# Reading a nanobody interface with TsaB

The target is TsaB from Alphaproteobacteria, the type 1 dimerization subunit of the tRNA (adenosine(37)-N6)-threonylcarbamoyltransferase complex.

Target sequence: MNIIALDTVAGASSVAVFSGGKKVYNYRKVLDRGHAEVLIPMMKEAISSVSFEFLDLELIAVTVGPGSFTGIRVGLATARSLSVAAKVPVIGVTSFEAVAASITEKEWAGVPVLIALETRRDDFYLQMFNEARARLGEPKAVGSLDIVSYVSDQLGLQTDILVAGDGAERAVSEIGGRSERFKCRLAASLAGPDAIQVAEIAQESHLSGYACLPAEPFYLRAPHVQVPIKSG

Starting nanobody and first template, numbered sequentially rather than by an antibody scheme: QVQLVESGGGVVQPGRSLRLSCAASGFTPNPFWSGWYRQAPGKQRELVASILVLFDVPNYADSVKGRFTISRDNSKNTMYLQMNSLKPEDTAVYYCATKVLDEYGEITYWGQGTQVTVSS

Backbone model:
Amino acid sequence: MNIIALDTVAGASSVAVFSGGKKVYNYRKVLDRGHAEVLIPMMKEAISSVSFEFLDLELIAVTVGPGSFTGIRVGLATARSLSVAAKVPVIGVTSFEAVAASITEKEWAGVPVLIALETRRDDFYLQMFNEARARLGEPKAVGSLDIVSYVSDQLGLQTDILVAGDGAERAVSEIGGRSERFKCRLAASLAGPDAIQVAEIAQESHLSGYACLPAEPFYLRAPHVQVPIKSG
Amino acid sequence: QVQLVESGGGVVQPGRSLRLSCAASGFTPNPFWSGWYRQAPGKQRELVASILVLFDVPNYADSVKGRFTISRDNSKNTMYLQMNSLKPEDTAVYYCATKVLDEYGEITYWGQGTQVTVSS
């Protein structure tokens, strides 16, 4: 199956292409800003580097958030335009599931996982997963003062936690500073979402027939939007 | 400041042809999508034709397939809509639009519109 995936919601822009169940292209550029400017050339390079043409695409996948407001919109606008042109579906993947998919079975075995993502503020975007890779509780924007209660609410007697995501180091520090209950380990990768995992999830969801997320923004915080003032 | 200016509208008889042009002026970021909308009196604005600029892939509304053709001339920074076999139902104000990606996400620029009237 010919899949293109993209992610622009955090500290990078990335593209991945899968064909015949294999990754055949990927590129990730870490940047503070300018996600829009790099995405278009990255997509040209991705399609020019594979053995099939743009119209041979069968599925498009995109990270829907949480993440930066601008980054989510850039990714969705691009994915939707590709979908219309290629006449193929777009599926959405959350930042949490993309990061969770980067954790190997060996690392995950036997422990719950906390995905902690940066928000450009003092809080975190958080989602927990159990040892079977299933979601525990709801994803939330959680202040550093409340991170221990968030984690505690999801766990019974368990104290071992694997922490991943681009906010993982800070999350471990905040948990350790407020509670002696938990033994936190950092995942081998502390990156935010990557188009590689977005493509993997899209392919697995398509093959399993499970319902996929629509290509709609996933906000854990209302976008800060000022009502336009009536003036020229 | 990006400005889009449509031209080529007019009054024509059914079955005739028109070619609309949309010229971009000012500072113009690289577009990733361009399109033509139309709005008949008392109706909502509708997408007629579009082109994914990145891969030169056009799409058309069912009502115009086989009659209308969208194209671009990158050397002139101009988009065209060739309208053949015009019908009275094609009477509308036609607007060009261009989408760009920038630091605020997706921005759509609109032209002022050009009138097309198909009547005997």

Every structure and binding outcome here is a computational prediction, and none comes from an assay.

## Contacts across the CDR loops

The first mutant changes binder Phe32 to Gln, Phe55 to Leu and Asp102 to Asn. In the template, Phe32 rests on target Ile40 and Ser81, Phe55 on target Ile47, Phe54 and Leu82, and Asp102 grazes target Ala36, Thr70 and Val74. What happens to binding?

It likely goes down, and no reliable pose emerges. Losing the aromatic rings may cost hydrophobic packing, but the edits cannot be judged separately.

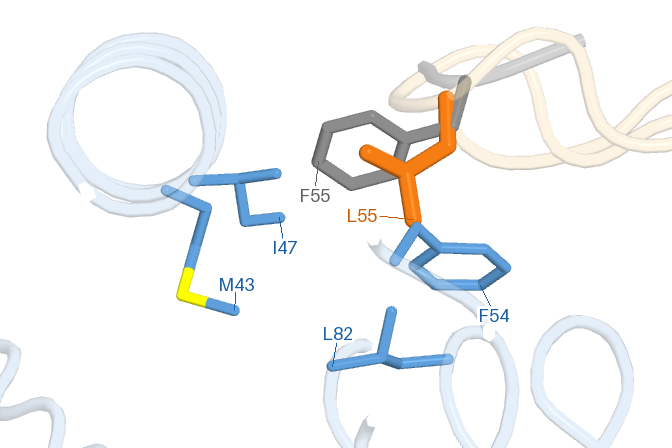
Phe55 to Leu beside target Met43, Ile47, Phe54 and Leu82, with the old side chain gray, the new one orange and target residues blue. Here and below, any dashes link polar atoms that lie close in one sampled model; the text goes by what most predictions agree on, which may be fewer bonds.

Binder Glu106 lies against target Ala77. Would you class Glu106 to Tyr as affinity-enhancing, affinity-reducing or neutral?

Affinity-reducing, by prediction. The binder's placement becomes uncertain, perhaps because the site suits a flexible acid better than a bulky ring.

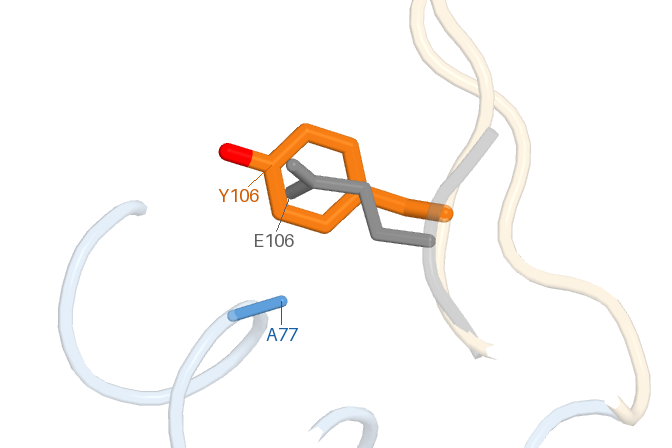
Glu106 to Tyr beside target Ala77.

Binder Asp102 only skims the target, and Ile107 makes no lasting contact. Is Asp102 to Thr with Ile107 to Tyr likely to strengthen binding?

No, it probably weakens it. With no dependable pose, there are no contacts to explain why.

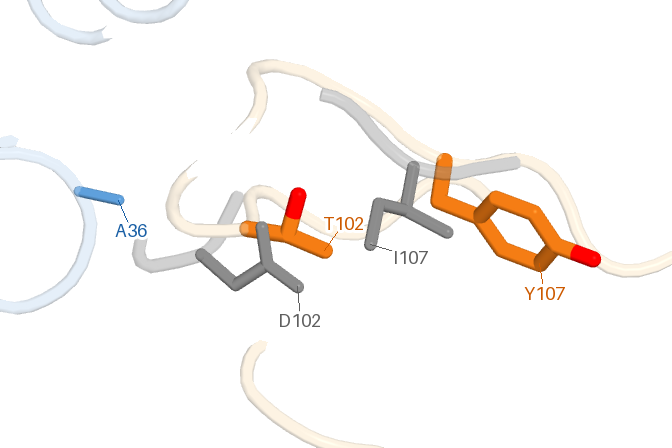
Asp102 to Thr and Ile107 to Tyr, with target Ala36.

## Around CDR2

Now change binder Val57 to Leu, Asn59 to Tyr and Leu101 to Gly. Val57 sits on target Phe54, Leu55 and Ala85, Asn59 brushes target Val84, Ala85 and Lys87, and Leu101 meets target Ile40. Which way does binding move?

Likely down, with the docking left unresolved. The larger side chains may crowd CDR2, while glycine may loosen CDR3.

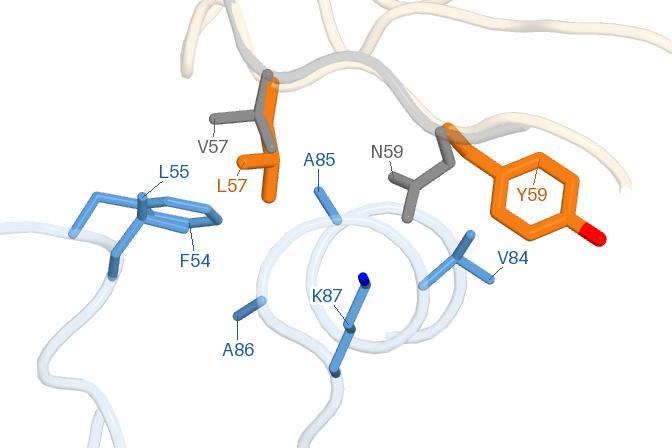
Val57 to Leu and Asn59 to Tyr, laid onto the template's pose near target Phe54, Leu55, Val84, Ala85 and Lys87.

Take binder Asn59 to Met alone, at that same light contact near target Lys87. Does it enhance affinity, reduce it or neither?

It is predicted to reduce it, and no clear pose forms. A small polar amide may suit this spot better than either methionine or tyrosine.

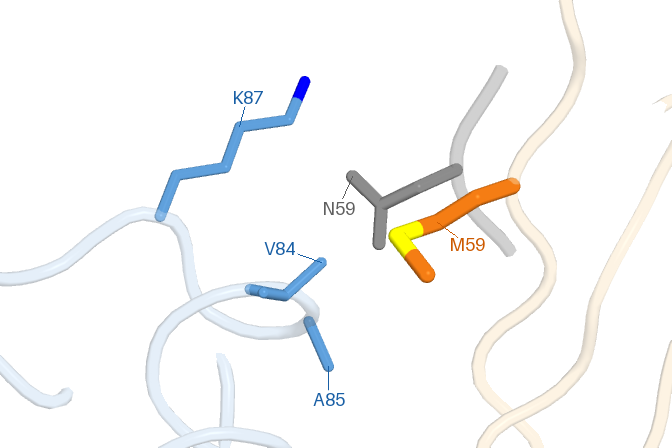
Asn59 to Met beside target Val84, Ala85 and Lys87.

Return to binder Phe55, nestled against target Ile47, Phe54 and Leu82. Is Phe55 to Ser likely to strengthen binding?

No, it probably weakens it. The mutant cannot be placed reliably, plausibly because small, polar serine leaves that hydrophobic patch uncovered.

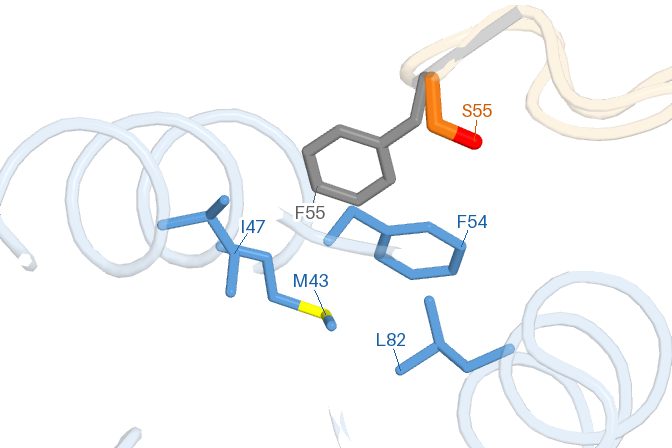
Phe55 to Ser, laid onto the template's pose near target Met43, Ile47, Phe54 and Leu82.

Next door, binder Leu54 leans on target Ile40 and Lys44. What happens to binding when Leu54 to Lys accompanies Phe55 to Leu?

It likely falls, and the pose is uncertain. Lysine could be repelled by target Lys44, and leucine may cover less than the ring does.

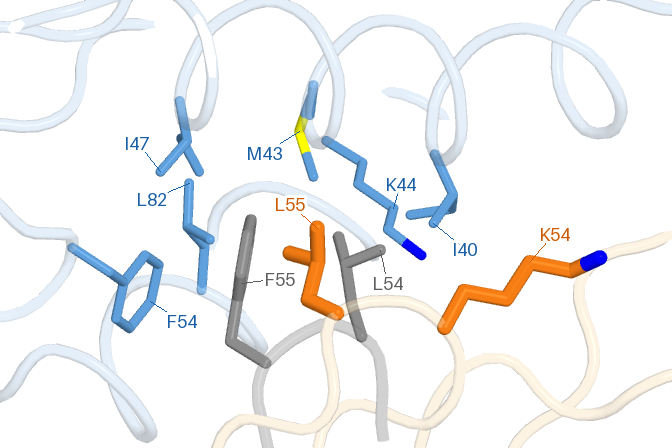
Leu54 to Lys and Phe55 to Leu, with target Ile40, Lys44, Ile47 and Phe54.

The next mutant pairs binder Phe55 to Arg, at the hydrophobic patch, with Glu103 to Thr, where the template makes a backbone hydrogen bond to target Thr70. Is this enhancing, reducing or neutral?

The prediction is affinity-reducing, with no settled pose. Burying arginine's charge is probably costly, though the threonine may also matter.

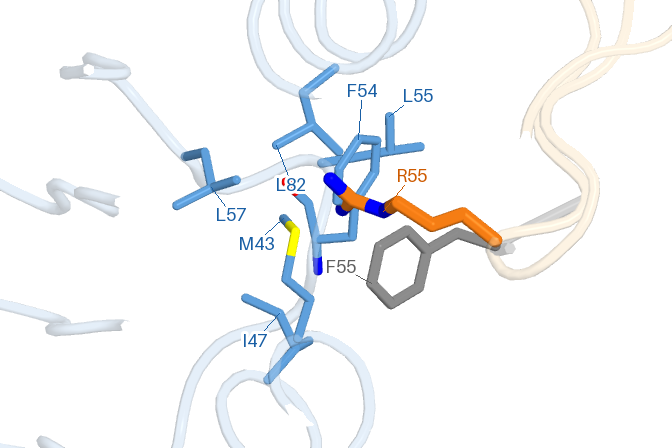
Phe55 to Arg, laid onto the template's pose near target Met43, Ile47, Phe54 and Leu82.

Binder Leu54 and Leu101 both touch target Ile40. Is Leu54 to Ile with Leu101 to Val likely to strengthen binding?

No, it is probably neutral, so the starting design remains the template. Ile54 keeps target Ile40 and Lys44 and adds Met43, while Val101 moves onto target Val74 and Ala77. These similar side chains seem to trade one hydrophobic fit for another.

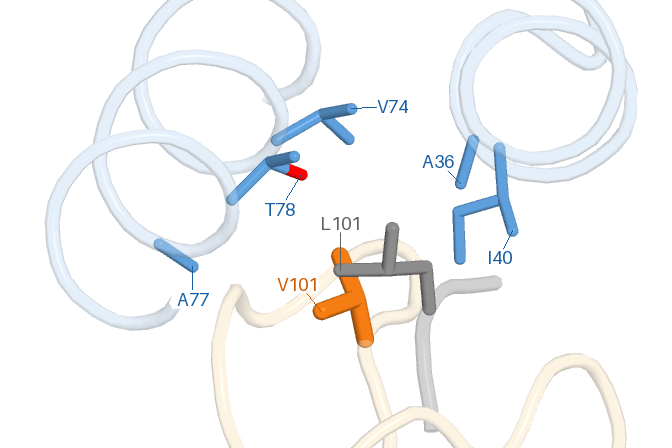
Leu101 to Val beside target Ile40, Val74 and Ala77.

## CDR1, CDR3 and their neighbors

Consider binder Phe32 to Leu, Leu54 to Val and Ile107 to Tyr. Phe32 contacts target Ile40 and Ser81, Leu54 contacts target Ile40 and Lys44, and Ile107 has no regular partner. What happens to binding?

It likely goes up by a large margin, and this mutant becomes the template. Leu32 keeps the old contacts and adds target Ala77 and Thr78, and Val54 retains its partners. Tyr107 reaches target loop residues Ile229 and Lys230, hydrogen bonding to the latter's backbone. Elsewhere, binder Asn30 gains target Glu37, and binder Val57 loses target Leu55.

Leucine may fit the helical surface better while tyrosine secures the loop. No edit earns the credit alone, however, and Tyr107 also appears in an earlier mutant that fares worse.

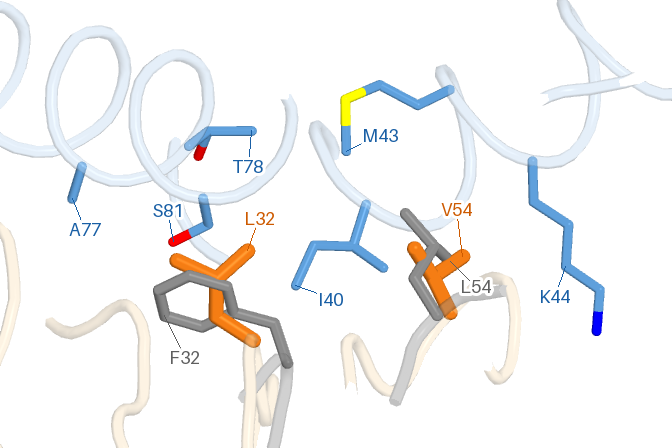
Phe32 to Leu and Leu54 to Val, with target Ile40, Lys44, Ala77, Thr78 and Ser81.

In CDR3, change Asp102 to Lys, Tyr104 to Pro and Gly105 to Ser. Binder Tyr104 makes a backbone hydrogen bond to target Arg73, while Asp102 and Gly105 graze the area around target Thr70 and Val74. How would you classify the effect on affinity?

Strongly reducing, by prediction, so the template stays. Lys102 finds no stable partner and Pro104 hardly reaches the target, although Ser105 hydrogen bonds to target Arg73. Binder Val57 regains target Leu55, but binder Asn30, Leu32 and Leu101 all lose packing. Adding proline and removing glycine may distort the loop more than a new hydrogen bond can repay.

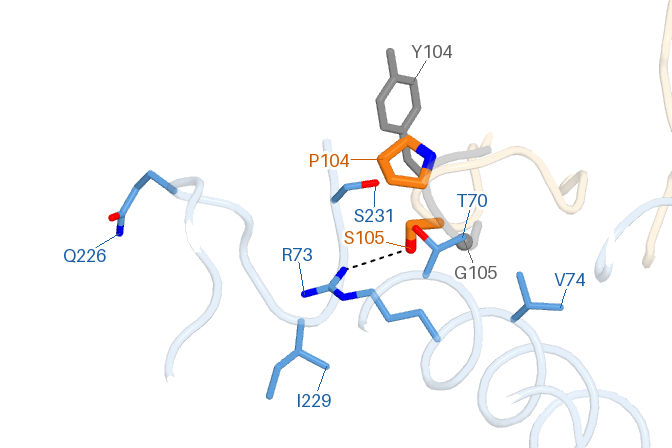
Tyr104 to Pro and Gly105 to Ser, with target Thr70, Arg73, Val74 and Ile229.

Binder Trp33 only brushes target Ser81. Is Trp33 to Thr likely to strengthen binding?

Yes, likely, and the edit joins the template. Thr33 touches target Ser81 just as lightly, and binder Asn30 slips from target Glu37, so the contacts do not explain the gain.

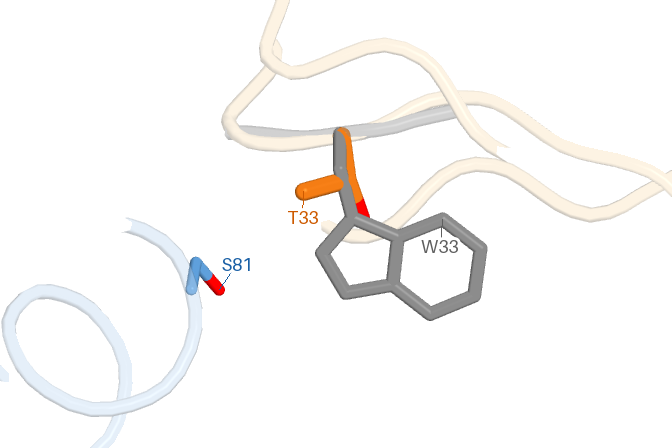
Trp33 to Thr beside target Ser81.

Binder Lys99 also skims target Ser81, and Asp102 still grazes target Ala36, Thr70 and Val74. What does Lys99 to Leu with Asp102 to Thr do to binding?

It likely rises, and both edits are carried forward. Leu99 remains peripheral, while Thr102 meets target Ile229. Binder Glu106 gains packing and a salt bridge with target Arg73, and binder Glu103 loses its backbone bond to target Thr70. CDR3 may be settling differently. Since Thr102 also occurs in an earlier unfavorable mutant, any benefit from it probably depends on its surroundings.

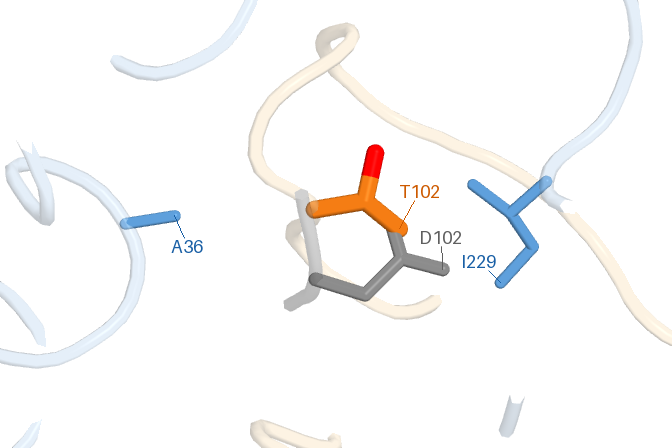
Asp102 to Thr, with target Ala36 and Ile229.

## The hydrophobic patch and the rim

Now take binder Asn30 to Phe, Phe55 to Gln and Tyr104 to Leu. In this template, Asn30 again touches target Glu37, Phe55 covers target Met43, Lys44, Ile47 and Phe54, and Tyr104 lies on target Gln226 and Ile229. Is the mutant enhancing, reducing or neutral?

It is predicted to reduce affinity sharply and is set aside. The pose shifts. Phe30 touches target Ala36 and Glu37, but Gln55 keeps only target Ile47 and Phe54, Leu104 leaves the target loop, and binder Leu52 loses target Leu82. Lost aromatic packing is a plausible cause, consistent with every other mutant that replaces Phe55.

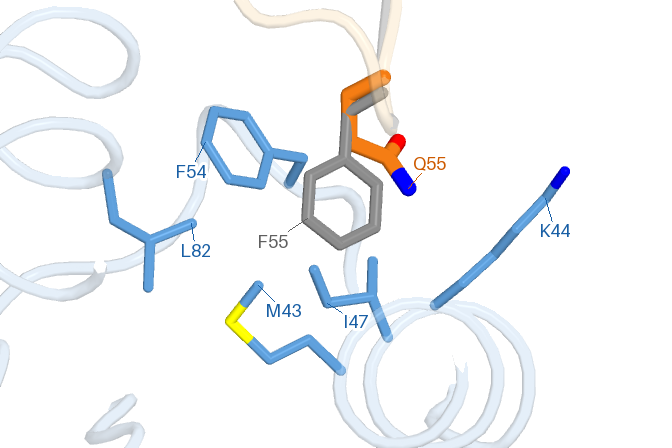
Phe55 to Gln beside target Met43, Lys44, Ile47, Phe54 and Leu82.

Binder Thr28 and Asp56 make no consistent contact, and Glu103 just reaches target Arg33 and Thr70. Are Thr28 to Ile, Asp56 to Asn and Glu103 to Arg together likely to strengthen binding?

No, they are probably neutral, and the template is kept. Ile28 and Asn56 remain unengaged, and Arg103 grazes target Ala36 and Thr70. Binder Asn30 gains a hydrogen bond to the backbone of target Ala36, while binder Leu32 loses target Ala77. The edited side chains seem too peripheral to matter much.

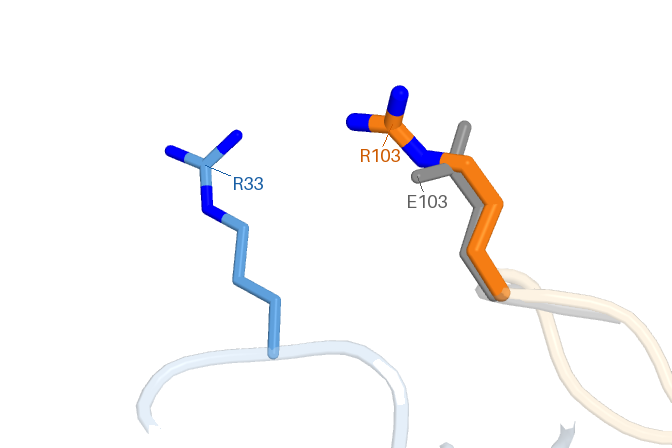
Glu103 to Arg beside target Arg33.

## The whole interface

The best design carries Phe32 to Leu, Trp33 to Thr, Leu54 to Val, Lys99 to Leu, Asp102 to Thr and Ile107 to Tyr. It is predicted to bind far better than the start, with a confidently modelled interface.

Its sequence: QVQLVESGGGVVQPGRSLRLSCAASGFTPNPLTSGWYRQAPGKQRELVASILVVFDVPNYADSVKGRFTISRDNSKNTMYLQMNSLKPEDTAVYYCATLVLTEYGEYTYWGQGTQVTVSS

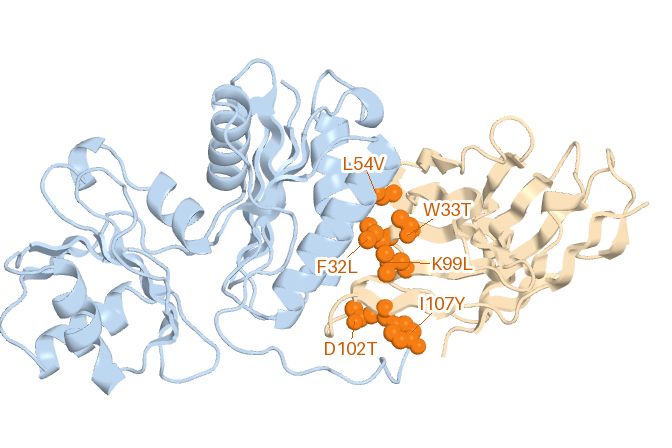
The final complex, with the target pale blue, the binder pale orange and side chains that differ from the start as orange spheres.

So what does TsaB want from a binder? On its helices, the predictions favor hydrophobic cover: aliphatic side chains at binder positions 32, 54 and 101 around target Ile40, and binder Leu52, Val57 and an aromatic Phe55 around target Phe54. They favor polar partners at the edges, with binder Asn59 hydrogen bonding to target Lys87 and acidic Glu106 pairing with target Arg73.

Along the target loop from Gln226 to Ile229, the favored design packs binder Thr102, Tyr104, Tyr107 and Tyr109, with Tyr107 now on target Pro228. At binder position 33, threonine is preferred to tryptophan.

The predictions argue against giving up the ring of binder Phe55, enlarging Asn59 or putting tyrosine in place of Glu106. Less certainly, since these edits come in groups, they also disfavor lysine at binder position 54 and adding proline or adding or removing glycine in CDR3.